The target was 4a-hydroxytetrahydrobiopterin dehydratase from an Anaerolineaceae bacterium: MKDEMNGITEEKIDSNEILTISELEKRLEELPDWKIVHEDSMNKLMREYSFDNFSQVLDFTKLIKKFAAQEDHQPVLKSTWGRVNVYWWTHTLHGIQERDFCMAVESDKIYLKFRNEASIEG

The starting design was a 70-residue minibinder: MSFEERIREALDNADAEALAELLLSREDRRRRYRFRDPDDDDYYYYIRIPPDDAGDPEAIELVYEPIDAQ

Folding the sequences together gives this model.
């Protein structure tokens, strides 16, 4: 029991690192709708999601914020009529880590579910 | 109602035309009006219509940024 607690604490401390360019390129191959943008002197993951109206934009924004709060990892969301740009990066690291790709994957799942439900309700 | 309260009401109703009217009624339309998100203590948001697109609800820009992102 003591070894498991010590191993968990020590072995997981350094998993919070910025990905190398090679790691970024490999992970990005799995997420074809996402791209790396360079803003404010740091790399960020970005995807634009499309919607049919402003109501859907606001509803999706709320779902992403709720998800982010559950994970304690907040994005920047730039919304306009019919579109939401979601930006994931790790603010304290000034770059992208594996966790940011995980957040992007879950964002896509939320979007697919949202779009399926919106089309049924329409 | 205050300006902030009117913005929140228009957002709650997804009323892009009401938002555009409210944003155009301000003396300094270039100013970003920043509000705390009443539903989420971790965010503030700002909203504006870019000056060149005045009156077009499709040009509304709404941005949520984490408060602790400093």
């Amino acid at each position: 029991m003591k070894d498991e607690m010590n191993g968990i604490t020590e072995e997981k401390i350094d998993s919070n690192e910025i990905l190398t360019i090679s790691e970024l390129e490999k992970r990005l191959e799995e997420l074809p709708d996402w791209k790396i943008v360079h803003e404010d002197s740091m790399n960020k993951l970005m995807r634009e999601y499309s919607f049919d109206n402003f109501s859907q934009v606001l509803d999706f924004t709320k779902l992403i914020k709720k998800f982010a709060a559950q994970e304690d990892h907040q994005p920047v969301l730039k919304s306009t009529w019919g579109r939401v740009n979601v930006y994931w990066w790790t603010h304290t690291l000034h770059g992208i880590q594996e966790r940011d790709f995980c957040m992007a994957v879950e964002s896509d799942k939320i979007y697919l579910k949202f779009r399926n439900e919106a089309s049924i309700e329409g | 109602m205050s300006f902030e309260e009117r913005i929140r009401e228009a957002l709650d109703n997804a009323d892009a035309e009401a938002l555009a009217e409210l944003l155009l009624s301000r003396e300094d339309r270039r100013r970003r009006y920043r509000f705390r998100d009443p539903d989420d203590d971790d965010y503030y948001y700002y909203i504006r219509i870019p000056p060149d697109d005045a009156g077009d609800p499709e040009a509304i820009e709404l941005v949520y940024e984490p408060i602790d992102a400093q």

The site centred on a target strand running from Val76 to Thr80. The binder's third strand paired with it, Leu62 and Tyr64 making backbone hydrogen bonds to target Ser79 and Leu77. On one side, binder Leu11, Ala14, Ala16 and Leu19 covered a helical patch formed by target Phe54, Ser55 and Leu58. Elsewhere, binder Asp37 formed a salt bridge with target Lys65, and the binder's tail reached target His91. All structures and outcomes here were computed, and none was measured in a laboratory.

## Step 1: D42E and E58R

Together, D42E and E58R left predicted binding about the same, and neither was kept. Binder Arg58 did what the glutamate had done, lying against target Trp81 and hydrogen bonding to Thr80 through its backbone. Neither contact requires a particular charge, which may explain the tolerance. Binder residue 42 lost only a marginal contact with target Gln74.

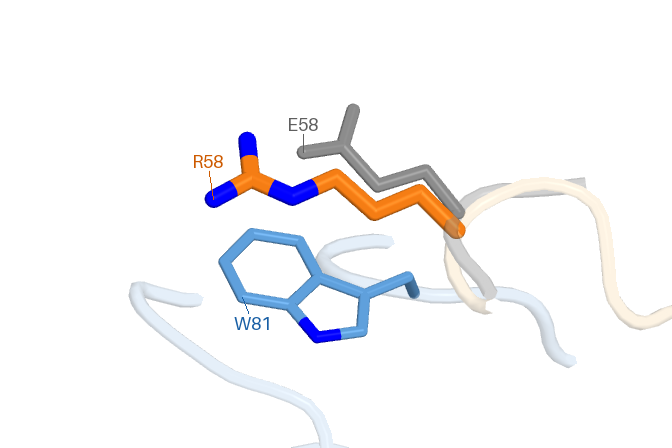
E58R beside target Trp81, with the old side chain in gray, the new one in orange and target residues in blue. The close-ups each come from a single predicted structure, whose polar contacts are dashed; the text follows the consensus of the predictions, so the two can differ.

## Step 2: A16V and Y43I

With A16V and Y43I, the binder was predicted to bind more tightly, and this became the best design so far. In the second helix, Val16 reached target Trp81 as well as Phe54. In the second strand, Ile43 kept the tyrosine's contact with target Gln74 but gave up Lys65 and Pro75. More hydrocarbon against the aromatic rings may have outweighed these and other losses, although neither change was tested alone.

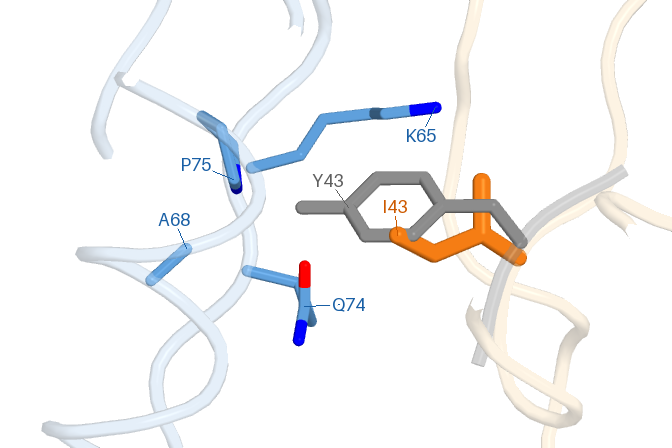
Y43I with target Lys65, Ala68, Gln74 and Pro75.

## Step 3: L11G, E65L and P66F

The combination of L11G, E65L and P66F was expected to hurt badly and was discarded. The binder could no longer be placed reliably on the target. Its Pro66 had rested against target Gln74 and His91, while Leu11 and Glu65 had made only glancing contacts. Glycine can loosen a helix and removing proline frees the backbone, so the binder's own shape may have suffered.

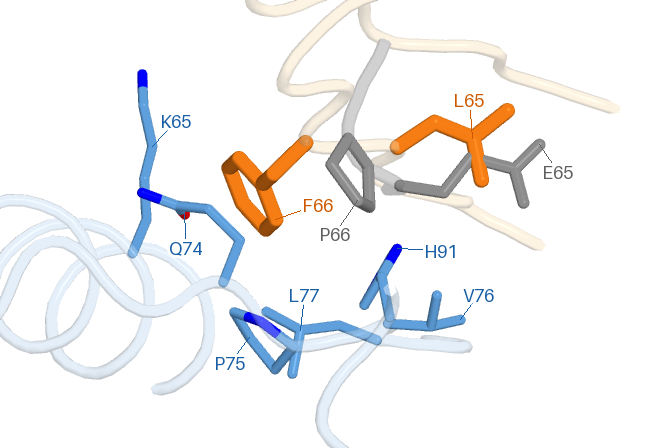
P66F and E65L near target Gln74, Pro75, Val76 and His91.

## Step 4: L11I and Y64K

L11I with Y64K was predicted to weaken binding severely, and the pair was dropped. No dependable complex emerged. Binder Tyr64 had laid its ring against target Lys65 and Leu77. A lysine there would remove that flat surface and bring a positive charge close to Lys65, a plausible cost beside the modest isomer swap in the first helix.

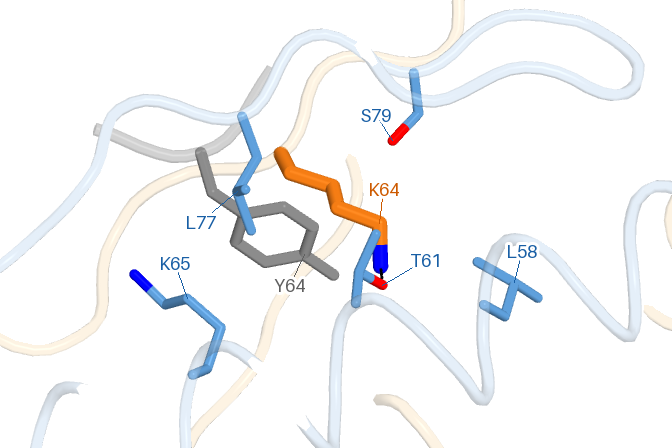
Y64K among target Leu58, Thr61, Lys65, Leu77 and Ser79.

## Step 5: A59L, E65D and P66A

A variant carrying A59L, E65D and P66A was predicted to bind far more weakly and was set aside. Its position on the target was uncertain. The binder again lost the proline that met target Gln74 and His91, and it also acquired a bulky residue in the loop skirting Thr80. Aspartate, moreover, suits strands poorly. Any of these could have disturbed the pairing.

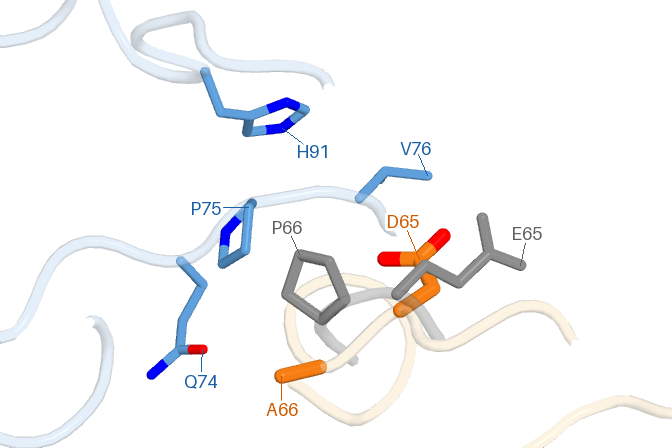
P66A and E65D beside target Gln74, Pro75, Val76 and His91.

## Step 6: L11I and I60F

Predicted binding fell sharply with L11I and I60F, so neither was retained. Binder Phe60 preserved the backbone hydrogen bond to target Thr80, and Ile11 still brushed Leu58, though no longer Phe54. Such small differences did not explain the result. An aromatic ring may have been awkward in the loop leading into the paired strand.

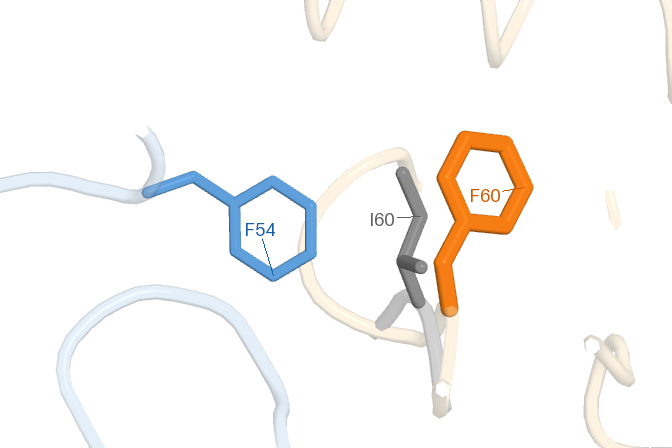
I60F near target Phe54.

## Step 7: A59L and E61R

A59L and E61R were expected to hurt greatly and were not carried forward. The model found no trustworthy arrangement for the complex. Binder Ala59 and Glu61 had only grazed target Thr80 and Ser79, so there was little direct contact to lose. Leucine might have distorted the loop, or arginine might have been repelled by target Lys78.

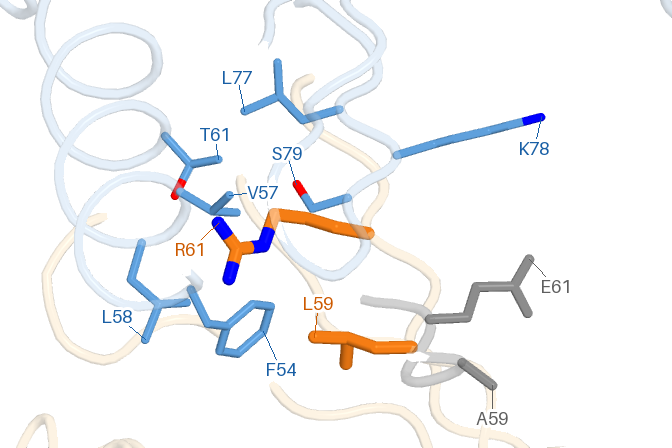
A59L and E61R, laid onto the earlier design's pose, with target Phe54, Leu58, Lys78 and Ser79.

## Step 8: L11I and Y64H

The pairing of L11I with Y64H made no appreciable difference to predicted binding, and the best design so far stood. Binder His64 kept the tyrosine's contacts with target Lys65 and Leu77, including the backbone hydrogen bond, and Ile11 settled against Leu58. A smaller ring evidently could serve at position 64. Because L11I was tolerated here, Y64K and I60F became the likelier causes of the losses in steps 4 and 6.

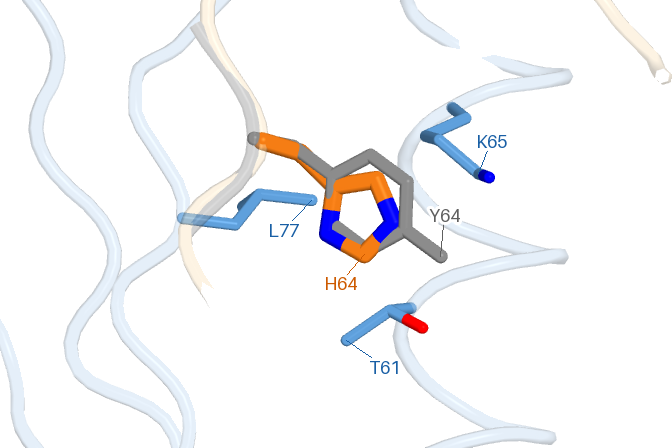
Y64H with target Thr61, Lys65 and Leu77.

## Step 9: Y64R and P66G

Introducing Y64R and P66G was predicted to weaken binding drastically, and the variant was abandoned. It had no well-defined placement. As in step 4, a flexible, positive side chain replaced the binder's ring beside target Lys65. Glycine also removed the rigid contact with target Gln74 and His91, so the two effects could not be separated.

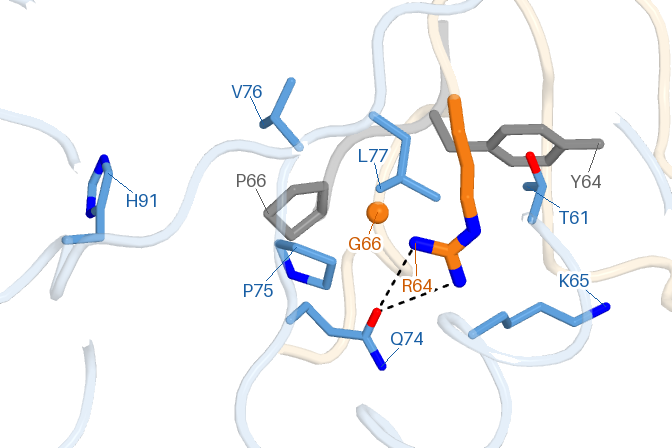
Y64R and P66G near target Lys65, Gln74, Leu77 and His91.

## Step 10: A59P and L62R

With A59P and L62R, the binder was predicted to bind much more weakly, and both changes were rejected. The modelled complex was unreliable. Binder Leu62 had paired with target Ser79, close to Phe54 and Leu58, a largely nonpolar setting for a charged arginine. Proline at 59 may also have forced the preceding loop out of shape.

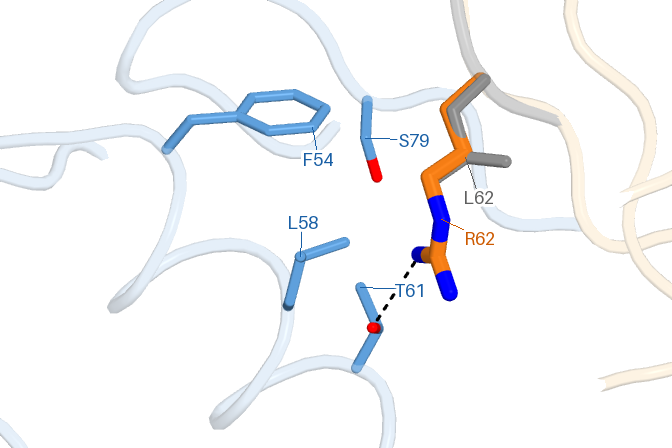
L62R with target Phe54, Leu58, Thr61 and Ser79.

## Step 11: D41E and E58R

D41E and E58R together were predicted to strengthen binding, and both entered the best design so far. Binder residue 41 had no lasting contact with the target in either form, and Arg58 preserved the contacts with Thr80 and Trp81. Elsewhere, binder Ala14 gained contact with target Phe54, and Tyr64 regained Thr61. Arginine can stack favorably on tryptophan, but it had brought no gain in step 1, with a different partner and background, so the cause remained unclear.

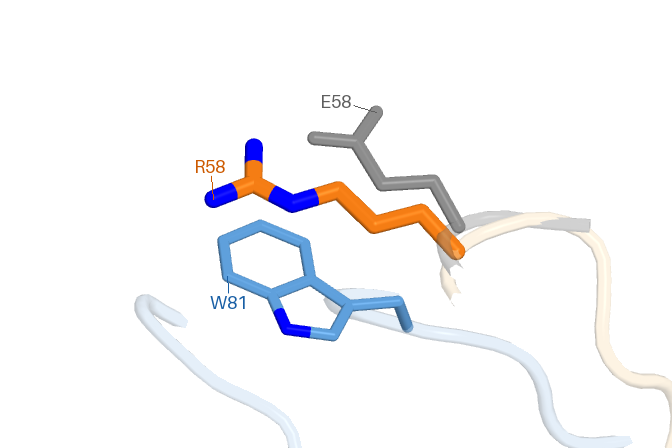
E58R next to target Trp81.

## Step 12: V16L, V63E and A69P

The changes V16L, V63E and A69P were expected to help, and all were adopted into the best design so far. Binder Leu16 remained against target Phe54 and Trp81. Glu63 touched target Val76 as well as Lys78, placing a negative charge near the lysine, though no salt bridge was seen. In the tail, Pro69 met target His91, whereas the alanine had met Trp89. Fuller contact, complementary charge and a stiffer tail could each have contributed.

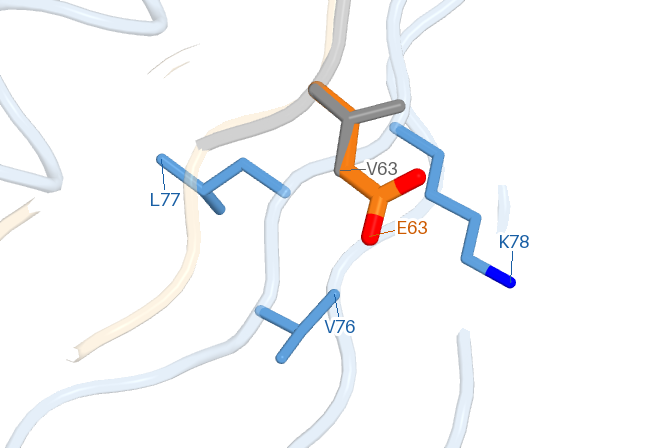
V63E beside target Val76, Leu77 and Lys78.

## Step 13: I43M and L62V

Predicted binding was essentially unchanged by I43M and L62V, which were not kept. Binder Met43 still touched target Gln74, and Val62 maintained the backbone pairing with Ser79, although Leu19 lost contact with Phe54. Valine is nonpolar and well suited to strands, which probably let it stand in for leucine.

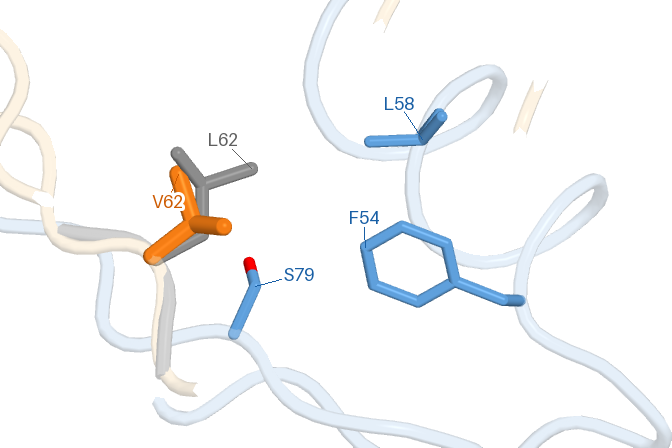
L62V with target Phe54, Leu58 and Ser79.

## Step 14: L16Y and R58H

L16Y combined with R58H was expected to hurt considerably, and the best design so far was retained. Binder Tyr16 still met target Phe54 and Trp81, and His58 kept the contacts with Thr80 and Trp81. The only loss was between binder Ile43 and target Gln74, which hardly explained so large a drop. The new rings may have crowded the space around Trp81.

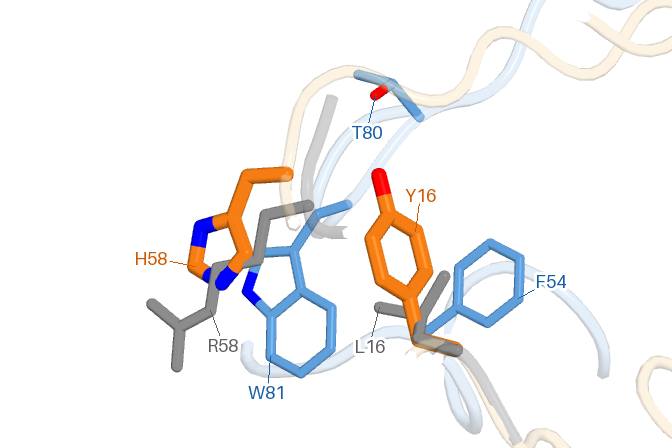
L16Y and R58H around target Phe54, Thr80 and Trp81.

## Step 15: L16P and R30G

A variant with L16P and R30G was predicted to bind about as well as the best design so far and did not replace it. Binder Pro16 held on to target Phe54 but lost Trp81, while residue 30 had no persistent target contact before or after. Proline is often tolerated near the start of a helix. The result suggested that reaching Trp81 from position 16 was dispensable in this background.

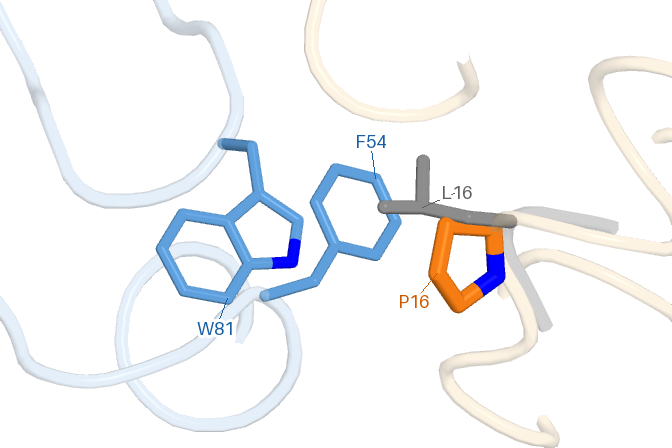
L16P with target Phe54 and Trp81.

## Step 16: A59E and I60L

A59E and I60L were predicted to weaken binding markedly and were discarded. Binder Glu59 only skimmed target Thr80, and Leu60 kept its backbone hydrogen bond to that residue. Binder Ile43 lost target Gln74, but the contacts otherwise offered no explanation. Like the earlier changes at 59 and 60, these hinted at a loop sensitive to side-chain shape.

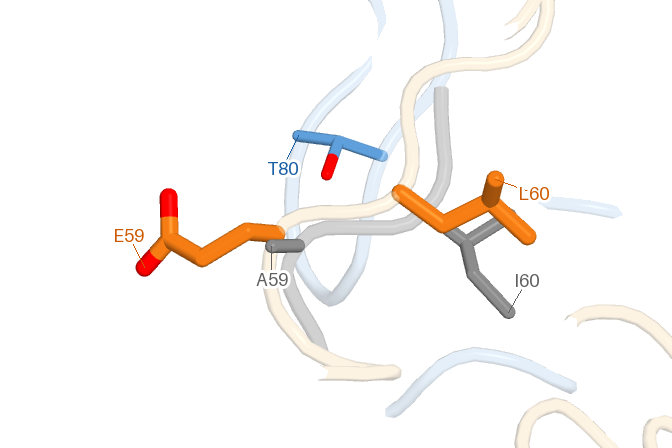
I60L and A59E beside target Thr80.

## Step 17: A14P, D39G and L62Y

With A14P, D39G and L62Y, the binder was predicted to bind far more weakly, and none was kept. Binder Pro14 and Tyr62 both gained contact with target Leu58, and new hydrogen bonds reached target Lys62 and Gln74. However, binder Leu11 lost target Phe54, Leu16 lost Trp81 and Glu63 lost Val76, while Gly39 gave up a faint contact with Lys65. The larger ring at 62 may have shifted the binder into a poorer fit despite the added contacts.

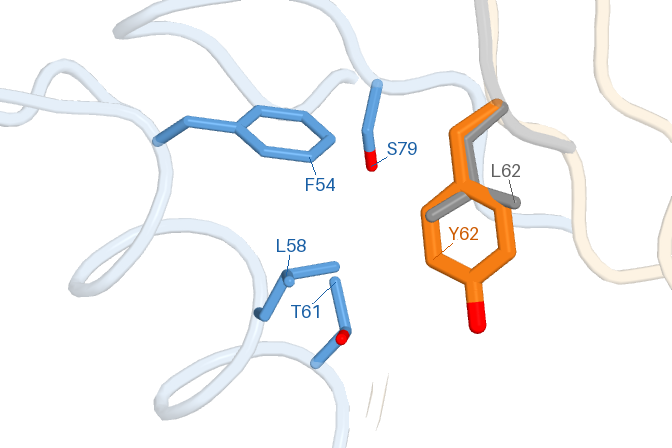
L62Y among target Phe54, Leu58, Thr61 and Ser79.

## The resulting design

The best design overall came from step 12: MSFEERIREALDNADLEALAELLLSREDRRRRYRFRDPDDEDIYYYIRIPPDDAGDPRAIELEYEPIDPQ

It differed from the start by A16L, D41E, Y43I, E58R, V63E and A69P, and was predicted to bind far more tightly, with a confidently modelled interface. The strand pairing and the salt bridge from binder Asp37 to target Lys65 persisted. Binder Gln70 now also hydrogen bonded to the backbone of target Asp72, His91 and Thr92.

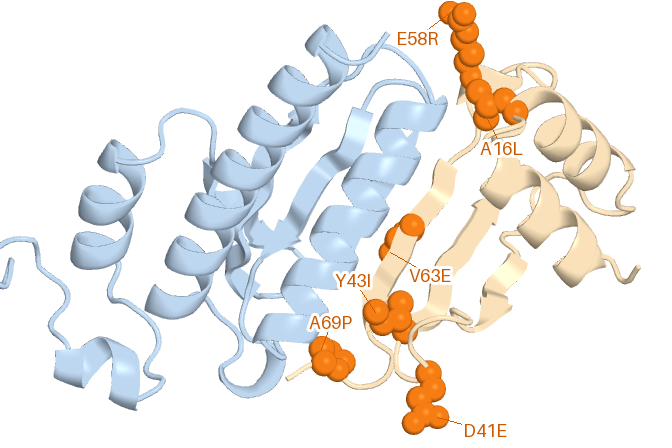
The final complex, with the target in pale blue, the binder in pale orange and side chains that differ from the start as orange spheres.

## What the target wanted from a binder

The predictions favored a strand paired with target Leu77 and Ser79, entered through a loop whose backbone bonded to Thr80. Along that strand, they favored leucine or valine at binder position 62, glutamate at 63 near target Lys78, and a ring, tyrosine or histidine, at 64 against target Lys65 and Leu77.

Around the strand, the favored design covered target Phe54 with aliphatic residues at binder positions 11, 16 and 19. It set Arg58 against target Trp81, Asp37 against Lys65, Ile43 and Pro66 against Gln74, and Pro69 against His91.

The predictions disfavored variants with a positive side chain at binder position 64, arginine or tyrosine at 62, or rings at both 16 and 58. Every variant that replaced Ala59, Ile60, Glu65 or Pro66 also had much weaker predicted binding. Since changes always came in groups, these were cautions about combinations, with the share of each residue uncertain.